# Shaping a nanobody against acyl carrier protein

The target is a bacterial acyl carrier protein, a small acidic protein that holds growing chains during fatty acid synthesis. The site is mostly helical, with exposed hydrophobic side chains set among acidic ones.

Target sequence: MEDKVKSIIAEQLGVDIEQVKPQTSFVDDLGADSLDTVELVMALEEEFGIEIPDEEAEKITTVQDAIDYVAAHKGDE

Starting nanobody: EVQLVESGGGLVQPGGSLTLSCAASGFTIRYFTLAWYRQAPGKKRELVAGIDIGGGTRYMDSVKGRFTISRDNAKNSVYLQMNSLRAEDTAVYYCAAVKLEGGRVKVYWGQGTLVTVSS

Predicted starting complex, target first:
């Protein structure tokens, strides 16, 4: 699960998987712009069959945030 | 109250043209990146075109040369000119306004306008 989350992040942001670490920030560390972040959230929703409300999506700023959200909500759908 | 309202969708023949409009209220689009997304039946929502604050544009590969995004900050509106339409362009088209605020992304979505390209 965590490996898949990291893979999606690397693919969506066009970065090397080795740059994708739990503390890594999408905007500050990986250079994501506003649309990149929206696309990332949508890719996570699709891959894991979850819905991420806008209020929750805006809180997902690091790799660990994404992993934590998916882990808490995967399988609930 | 924040709203994005799309218009201009409809039924069109292959090879035809449509212009989509999106009027914003409750906020100024000047400080937002604007985008058009689309979702075909049974498909995921996908980015079609985006235009940043400085007017820089991006397009998905399949629409390059056929679609043009533009913004009019004075009219608080964003547009999508669609030319040479194909059956695969059939989808609900959504307007979105996006910005970074304190390191977090903020997104406003429209309700969508249906575009049908009948063969």
């Amino acid at each position: 699960m965590e490996d898949k989350v990291k893979s999606i992040i690397a693919e969506q942001l066009g970065v090397d998987i080795e740059q994708v670490k739990p503390q890594t920030s999408f905007v500050d560390d990986l250079g994501a712009d506003s649309l990149d972040t929206v696309e990332l959230v949508m890719a996570l929703e699709e891959e894991f069959g979850i819905e991420i409300p806008d209020e929750e999506a805006e809180k997902i700023t690091t790799v660990q945030d994404a992993i934590d959200y998916v882990a808490a909500h995967k399988g609930d759908e | 109250e924040v709203q994005l309202v799309e218009s201009g969708g409809g039924l069109v023949q292959p090879g035809g043209s449509l212009t989509l409009s999106c009027a914003a209220s409750g906020f100024t689009i000047r400080y937002f990146t604007l985008a058009w997304y689309r979702q075909a039946p049974g498909k995921k929502r996908e980015l079609v075109a985006g235009i940043d604050i400085g007017g820089g544009t991006r397009y998905m590969d399949s629409v390059k040369g056929r679609f043009t995004i533009s913004r009019d900050n004075a009219k608080n509106s964003v547009y999508l000119q669609m030319n040479s339409l194909r059956a695969e362009d059939t989808a609900v088209y959504y307007c979105a306004a996006v910005k970074l605020e304190g390191g977090r992304v903020k997104v406003y979505w429209g309700q969508g306008t249906l575009v049908t390209v009948s063969s």

Every structure and outcome here comes from computation, and none from measurement. Numbering runs sequentially along each chain and follows no antibody scheme.

At the start, the binder's CDR1 and CDR2 loops meet target Leu35, its framework covers target Glu39, Met42 and Glu46, and its CDR3 lies across target Ser34, Thr37, Val38 and Glu58. Each step changes the binder and is compared with the parent, the best design so far.

## CDR3 and the CDR2 edge

Step 1. What does Lys99Gly+Val105Leu do in CDR3?

Result: The pair is predicted to be harmless but brings no gain, so the parent stays. Leu105 reaches target Ser34, Thr37 and Val38, where valine met only Thr37. Position 99 grazes target Ser34 before and after.

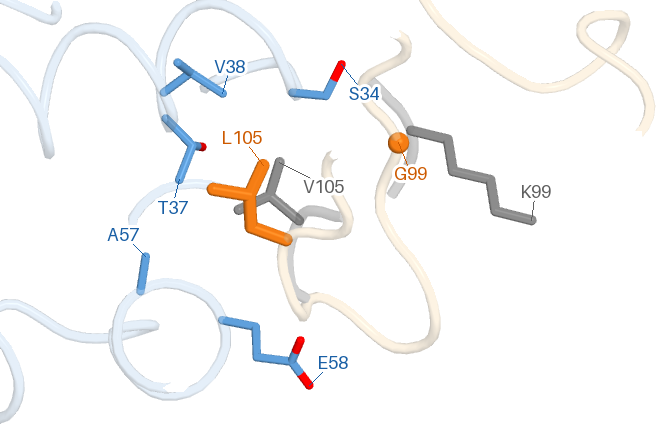
Lys99Gly+Val105Leu near target Ser34, Thr37 and Val38, with old side chains gray, new ones orange and target residues blue. Each close-up shows one of several predicted models, with close polar atoms joined by dashes; the text follows the consensus of the predictions, so the two can differ.

Step 2. How does Lys99Gly+Val105Glu fare?

Result: Predicted affinity falls, and the parent stays. Val105 rested on target Thr37, but this variant cannot be placed reliably. Only position 105 differs from step 1, suggesting that a negative charge suits this acidic target poorly there.

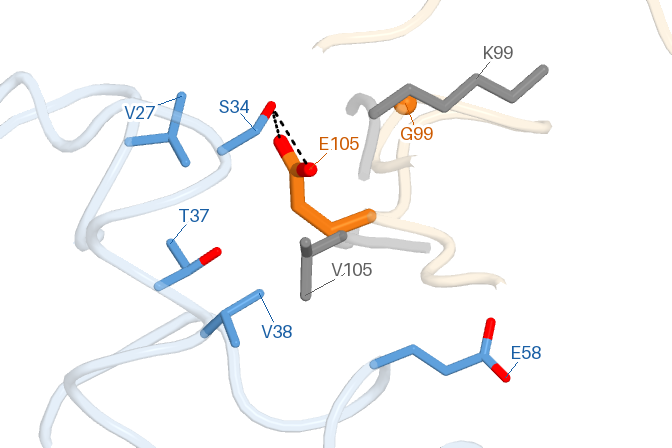
Lys99Gly+Val105Glu near target Ser34, Thr37, Val38 and Glu58.

Step 3. What follows from Arg58His+Gly103Trp, in CDR2 and CDR3?

Result: The predicted effect is negative, and both changes are dropped. Arg58 formed salt bridges with target Asp33 and Asp36, while Gly103 skimmed target Val27 and Thr61. The variant has no trustworthy pose, so contacts cannot assign the blame.

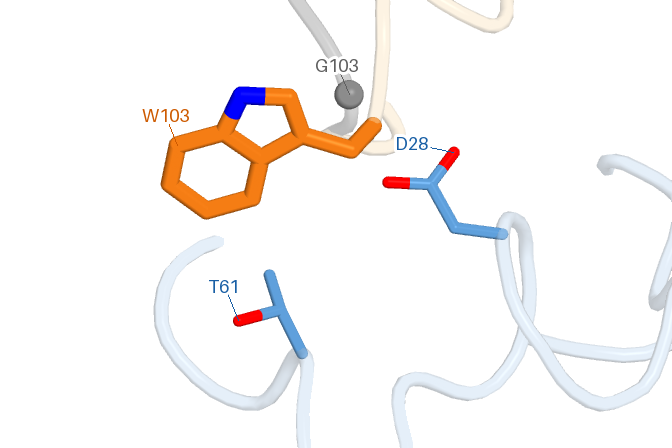
Gly103Trp near target Asp28 and Thr61.

Step 4. What about Val105Leu alone?

Result: The design is predicted to bind more tightly and becomes the parent. The longer hydrophobic side chain keeps target Thr37 and adds Ser34 and Val38, probably filling space along the helix. By inference, Lys99Gly cancelled this benefit in step 1, perhaps by loosening the loop.

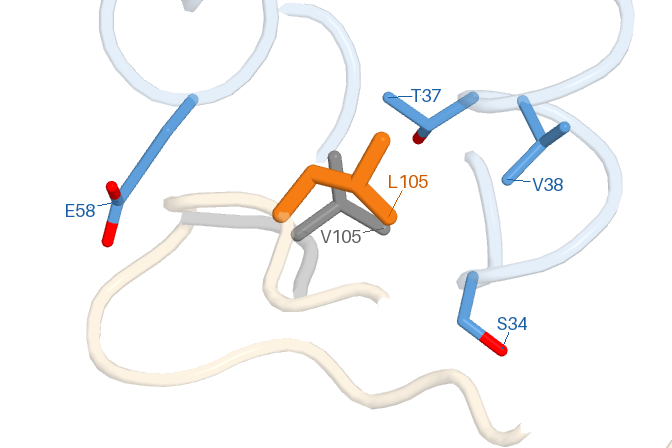
Val105Leu beside target Ser34, Thr37 and Val38.

Step 5. How does Lys99Arg compare?

Result: Predicted affinity is about level, and lysine stays. Both side chains are positive and only brush target Ser34, so the interface hardly changes.

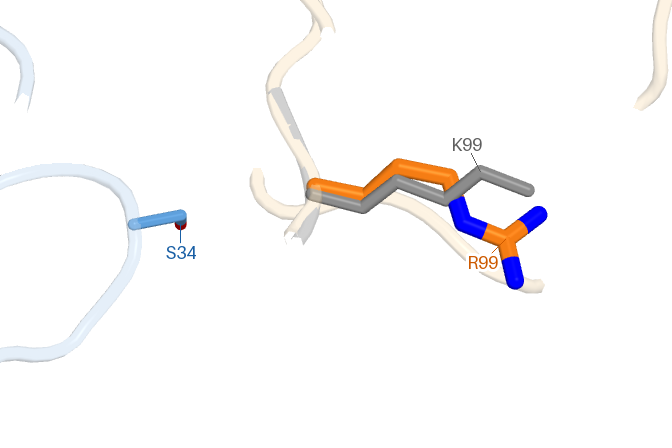
Lys99Arg near target Ser34.

Step 6. What happens with Gly103Trp+Leu105Ile?

Result: Predicted affinity falls sharply, and the parent stays. Ile105 keeps target Thr37 but trades Ser34 and Val38 for Glu58, while Trp103 only grazes target Thr61. Elsewhere, binder Leu100 loses target Asp33, and binder Ala35 gains target Leu35. Isoleucine branches nearer the backbone and may fit less well, though the bulky tryptophan could also be responsible.

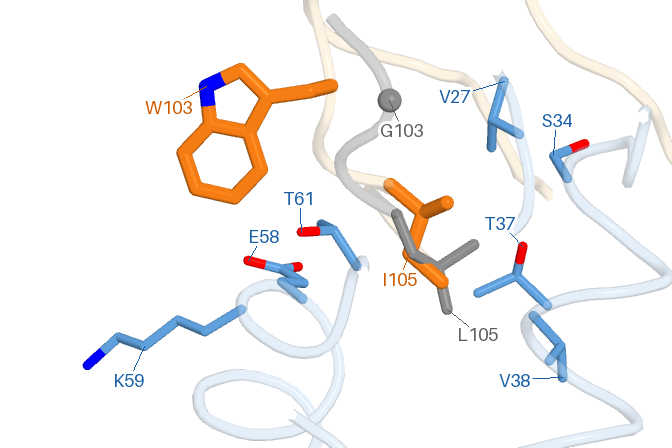
Gly103Trp+Leu105Ile near target Ser34, Thr37, Val38, Glu58 and Thr61.

## CDR1 and CDR3 along the target helix

Step 7. What does Thr33Ile+Leu105Tyr do?

Result: The pair is predicted to be harmful and is dropped. In CDR1, Ile33 keeps target Leu35 and adds Asp33. Tyr105 leaves target Ser34 but reaches Val41 and Ala57, and binder Val98 gains a backbone hydrogen bond to target Ser34. These mostly added contacts do not explain the decline.

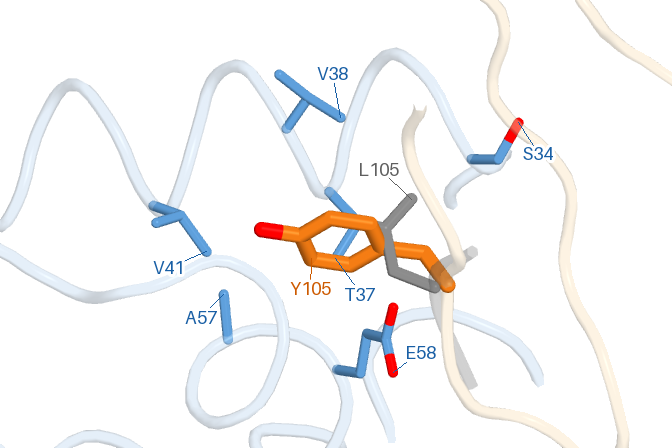
Leu105Tyr among target Thr37, Val38, Val41 and Ala57.

Step 8. And Phe32Tyr, also in CDR1?

Result: The predicted effect is neutral, and the parent stays. Neither ring makes lasting contact with the target, so the added hydroxyl probably has no partner there.

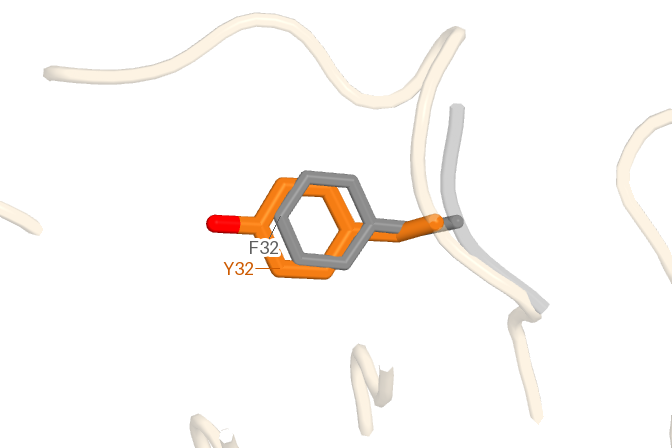
Phe32Tyr, with no target residue close enough to draw.

Step 9. How does Val98Ser+Val107Tyr fare in CDR3?

Result: The design is predicted to bind more weakly and is set aside. Position 98 exchanges packing against target Ser34 and Val38 for hydrogen bonds to Ser34. Tyr107 lies against target Val38, Asp54 and Ala57 and hydrogen-bonds to Asp54, where valine made only glancing contact. Burying polar groups may cost more than these bonds repay, but neither change is tested alone.

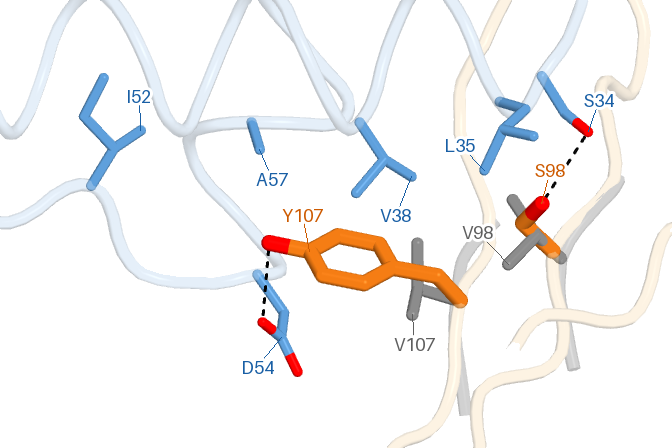
Val98Ser+Val107Tyr near target Ser34, Val38, Asp54 and Ala57.

Step 10. What comes of Leu105Lys?

Result: The predicted effect is negative, so leucine stays. Lysine keeps target Thr37 and Val38, loses Ser34 and extends to Val41 and Ala57. It finds no salt bridge, so its charge is probably stranded in largely nonpolar surroundings.

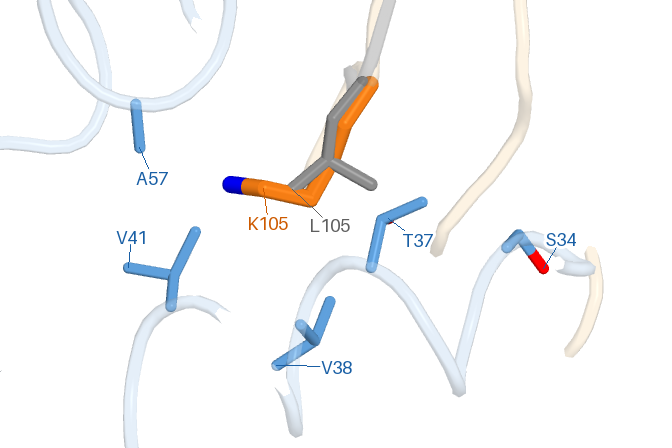
Leu105Lys among target Thr37, Val38, Val41 and Ala57.

## Around target Asp33 and Asp36

Step 11. What does Thr33Arg+Arg58Tyr do?

Result: Predicted affinity falls, and the parent stays. Arg33 keeps target Leu35 and forms a salt bridge with Asp33. Tyr58 gives up the old arginine's contacts with target Asp33, Leu35 and Asp36. Either change could account for the loss.

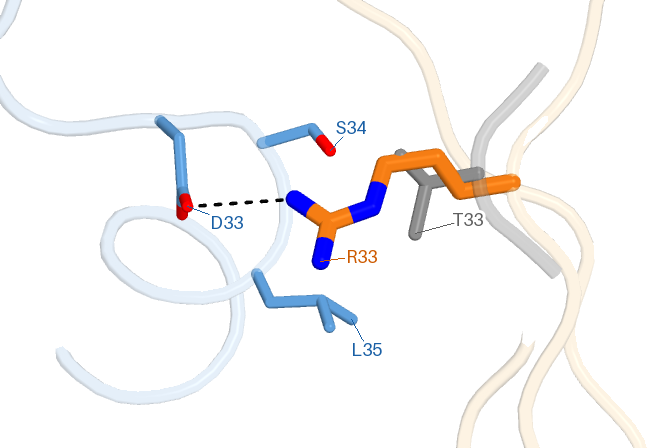
Thr33Arg beside target Asp33, Ser34 and Leu35.

Step 12. What about Arg58Leu?

Result: The change is predicted to be harmless, though it is not carried forward. Leucine loses the salt bridges to target Asp33 and Asp36 and only skims Leu35. Those bridges apparently add little, perhaps because water competes for the charges, so their loss alone is unlikely to explain steps 3 and 11.

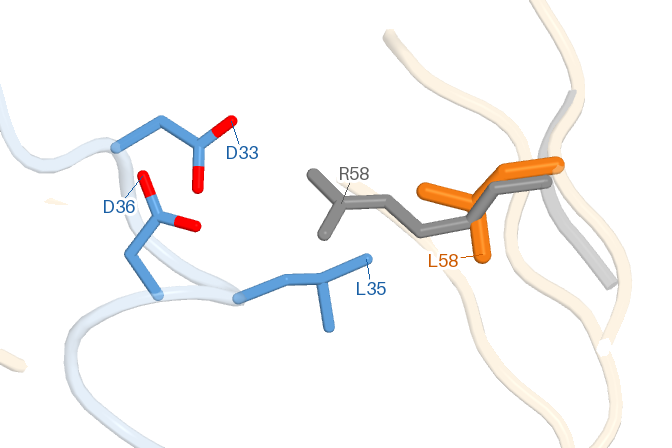
Arg58Leu near target Asp33, Leu35 and Asp36.

## CDR3 and outlying loop positions

Step 13. How does Leu105Arg+Val107Trp compare?

Result: The pair is predicted to be very harmful and is dropped. Leu105 covered target Ser34, Thr37 and Val38, with Val107 just reaching Val38 and Asp54. The variant cannot be placed with confidence, so crowding or a buried charge remains a guess.

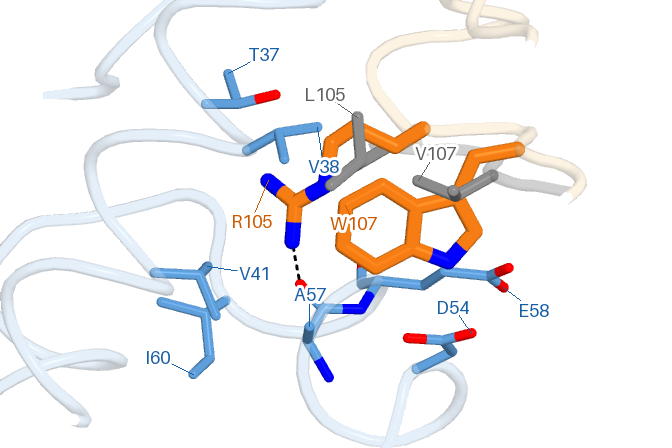
Leu105Arg+Val107Trp near target Thr37, Val38, Asp54 and Glu58.

Step 14. What happens with Gly55Leu+Arg104His?

Result: Predicted affinity rises, and this becomes the parent. Arg104 rested against target Glu58. His104 keeps that contact, hydrogen-bonds to the Glu58 backbone and also meets target Thr61. Position 55 in CDR2 has no stable target contact either way, which makes the compact histidine ring the likelier cause, although it is not isolated.

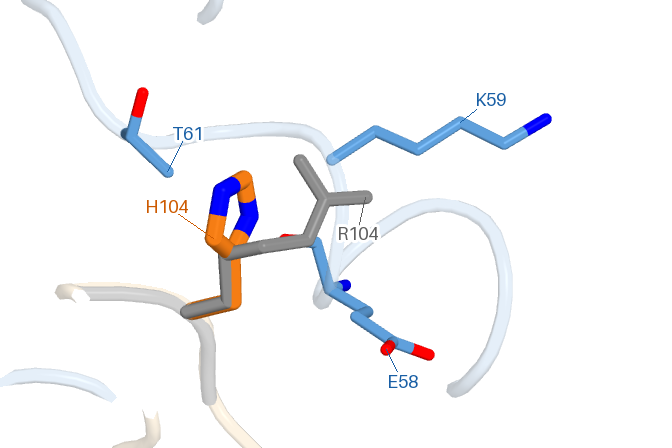
Arg104His beside target Glu58, Lys59 and Thr61.

Step 15. What follows from Val98Ala+Glu101Asp?

Result: The pair is predicted to be helpful and is carried forward. Val98 pressed against target Ser34 and Val38, whereas alanine only brushes them and Leu35. Binder Ala35 gains contact with target Leu35, and position 101 has no lasting contact in either form. A smaller residue 98 may let the helix settle closer, but the two effects cannot be separated.

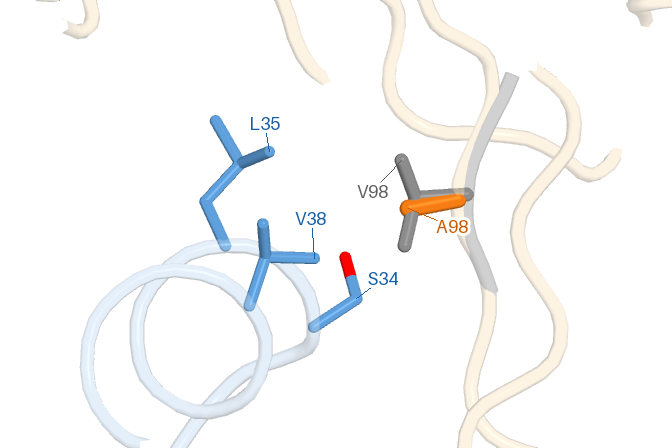
Val98Ala near target Ser34, Leu35 and Val38.

Step 16. What does His104Arg+Leu105Val do?

Result: The design is predicted to bind much more weakly, and the parent stays. Arg104 still meets target Glu58 and Thr61 but lacks the backbone hydrogen bond, and Val105 loses target Val38. Both losses fit the readings of steps 4 and 14.

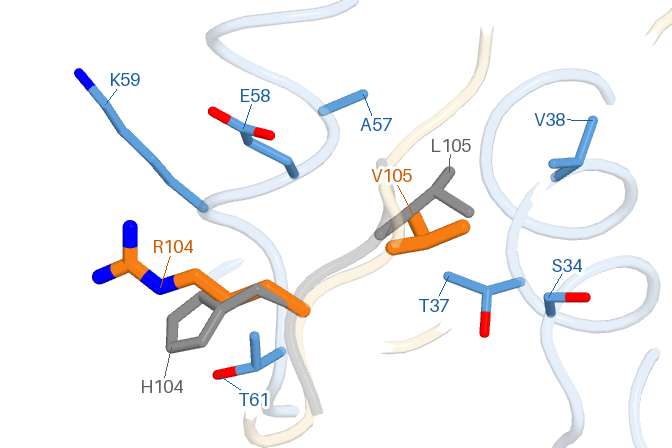
His104Arg+Leu105Val near target Thr37, Val38, Glu58 and Thr61.

## The whole interface

The best design comes from step 15 and carries Gly55Leu+Val98Ala+Glu101Asp+Arg104His+Val105Leu. It is predicted to bind far more tightly than the start, with moderate confidence in the modelled interface.

Final nanobody: EVQLVESGGGLVQPGGSLTLSCAASGFTIRYFTLAWYRQAPGKKRELVAGIDIGLGTRYMDSVKGRFTISRDNAKNSVYLQMNSLRAEDTAVYYCAAAKLDGGHLKVYWGQGTLVTVSS

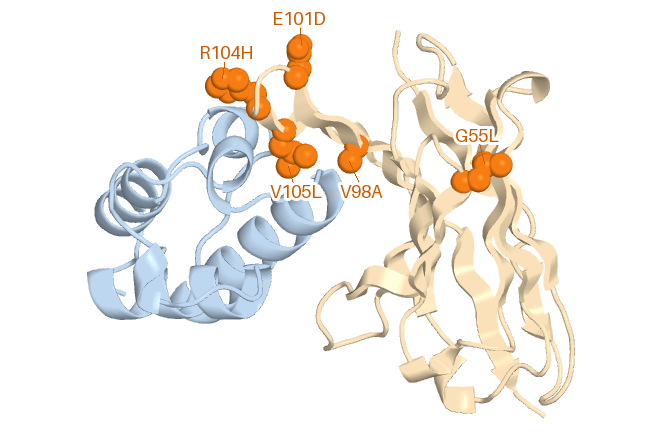
The final complex, with the target pale blue, the binder pale orange and side chains that differ from the start as orange spheres.

## What this target wants

The predictions most clearly favor leucine at binder position 105, against target Ser34, Thr37 and Val38. They also favor histidine at 104, bonded to the backbone of target Glu58, and a small alanine at 98, though each arrived with a second change.

Around these, binder Thr33, Ala35 and Leu47 enclose target Leu35. Binder Leu100 covers target Val27, and binder Val107 and Trp109 cover target Val38. Binder Tyr37 hydrogen-bonds to target Glu39, while binder Lys44 and Lys106 pair with target Glu46 and Glu58. Most of these positions are untested, and Arg58Leu shows that a modelled salt bridge can be dispensable.

The predictions argue against charge at 105, even a positive one on this acidic target. Designs with isoleucine or tyrosine there, or large aromatics at 103 or 107, also fare worse, always in paired changes. A close fit along the helix appears to matter more than simply adding contacts.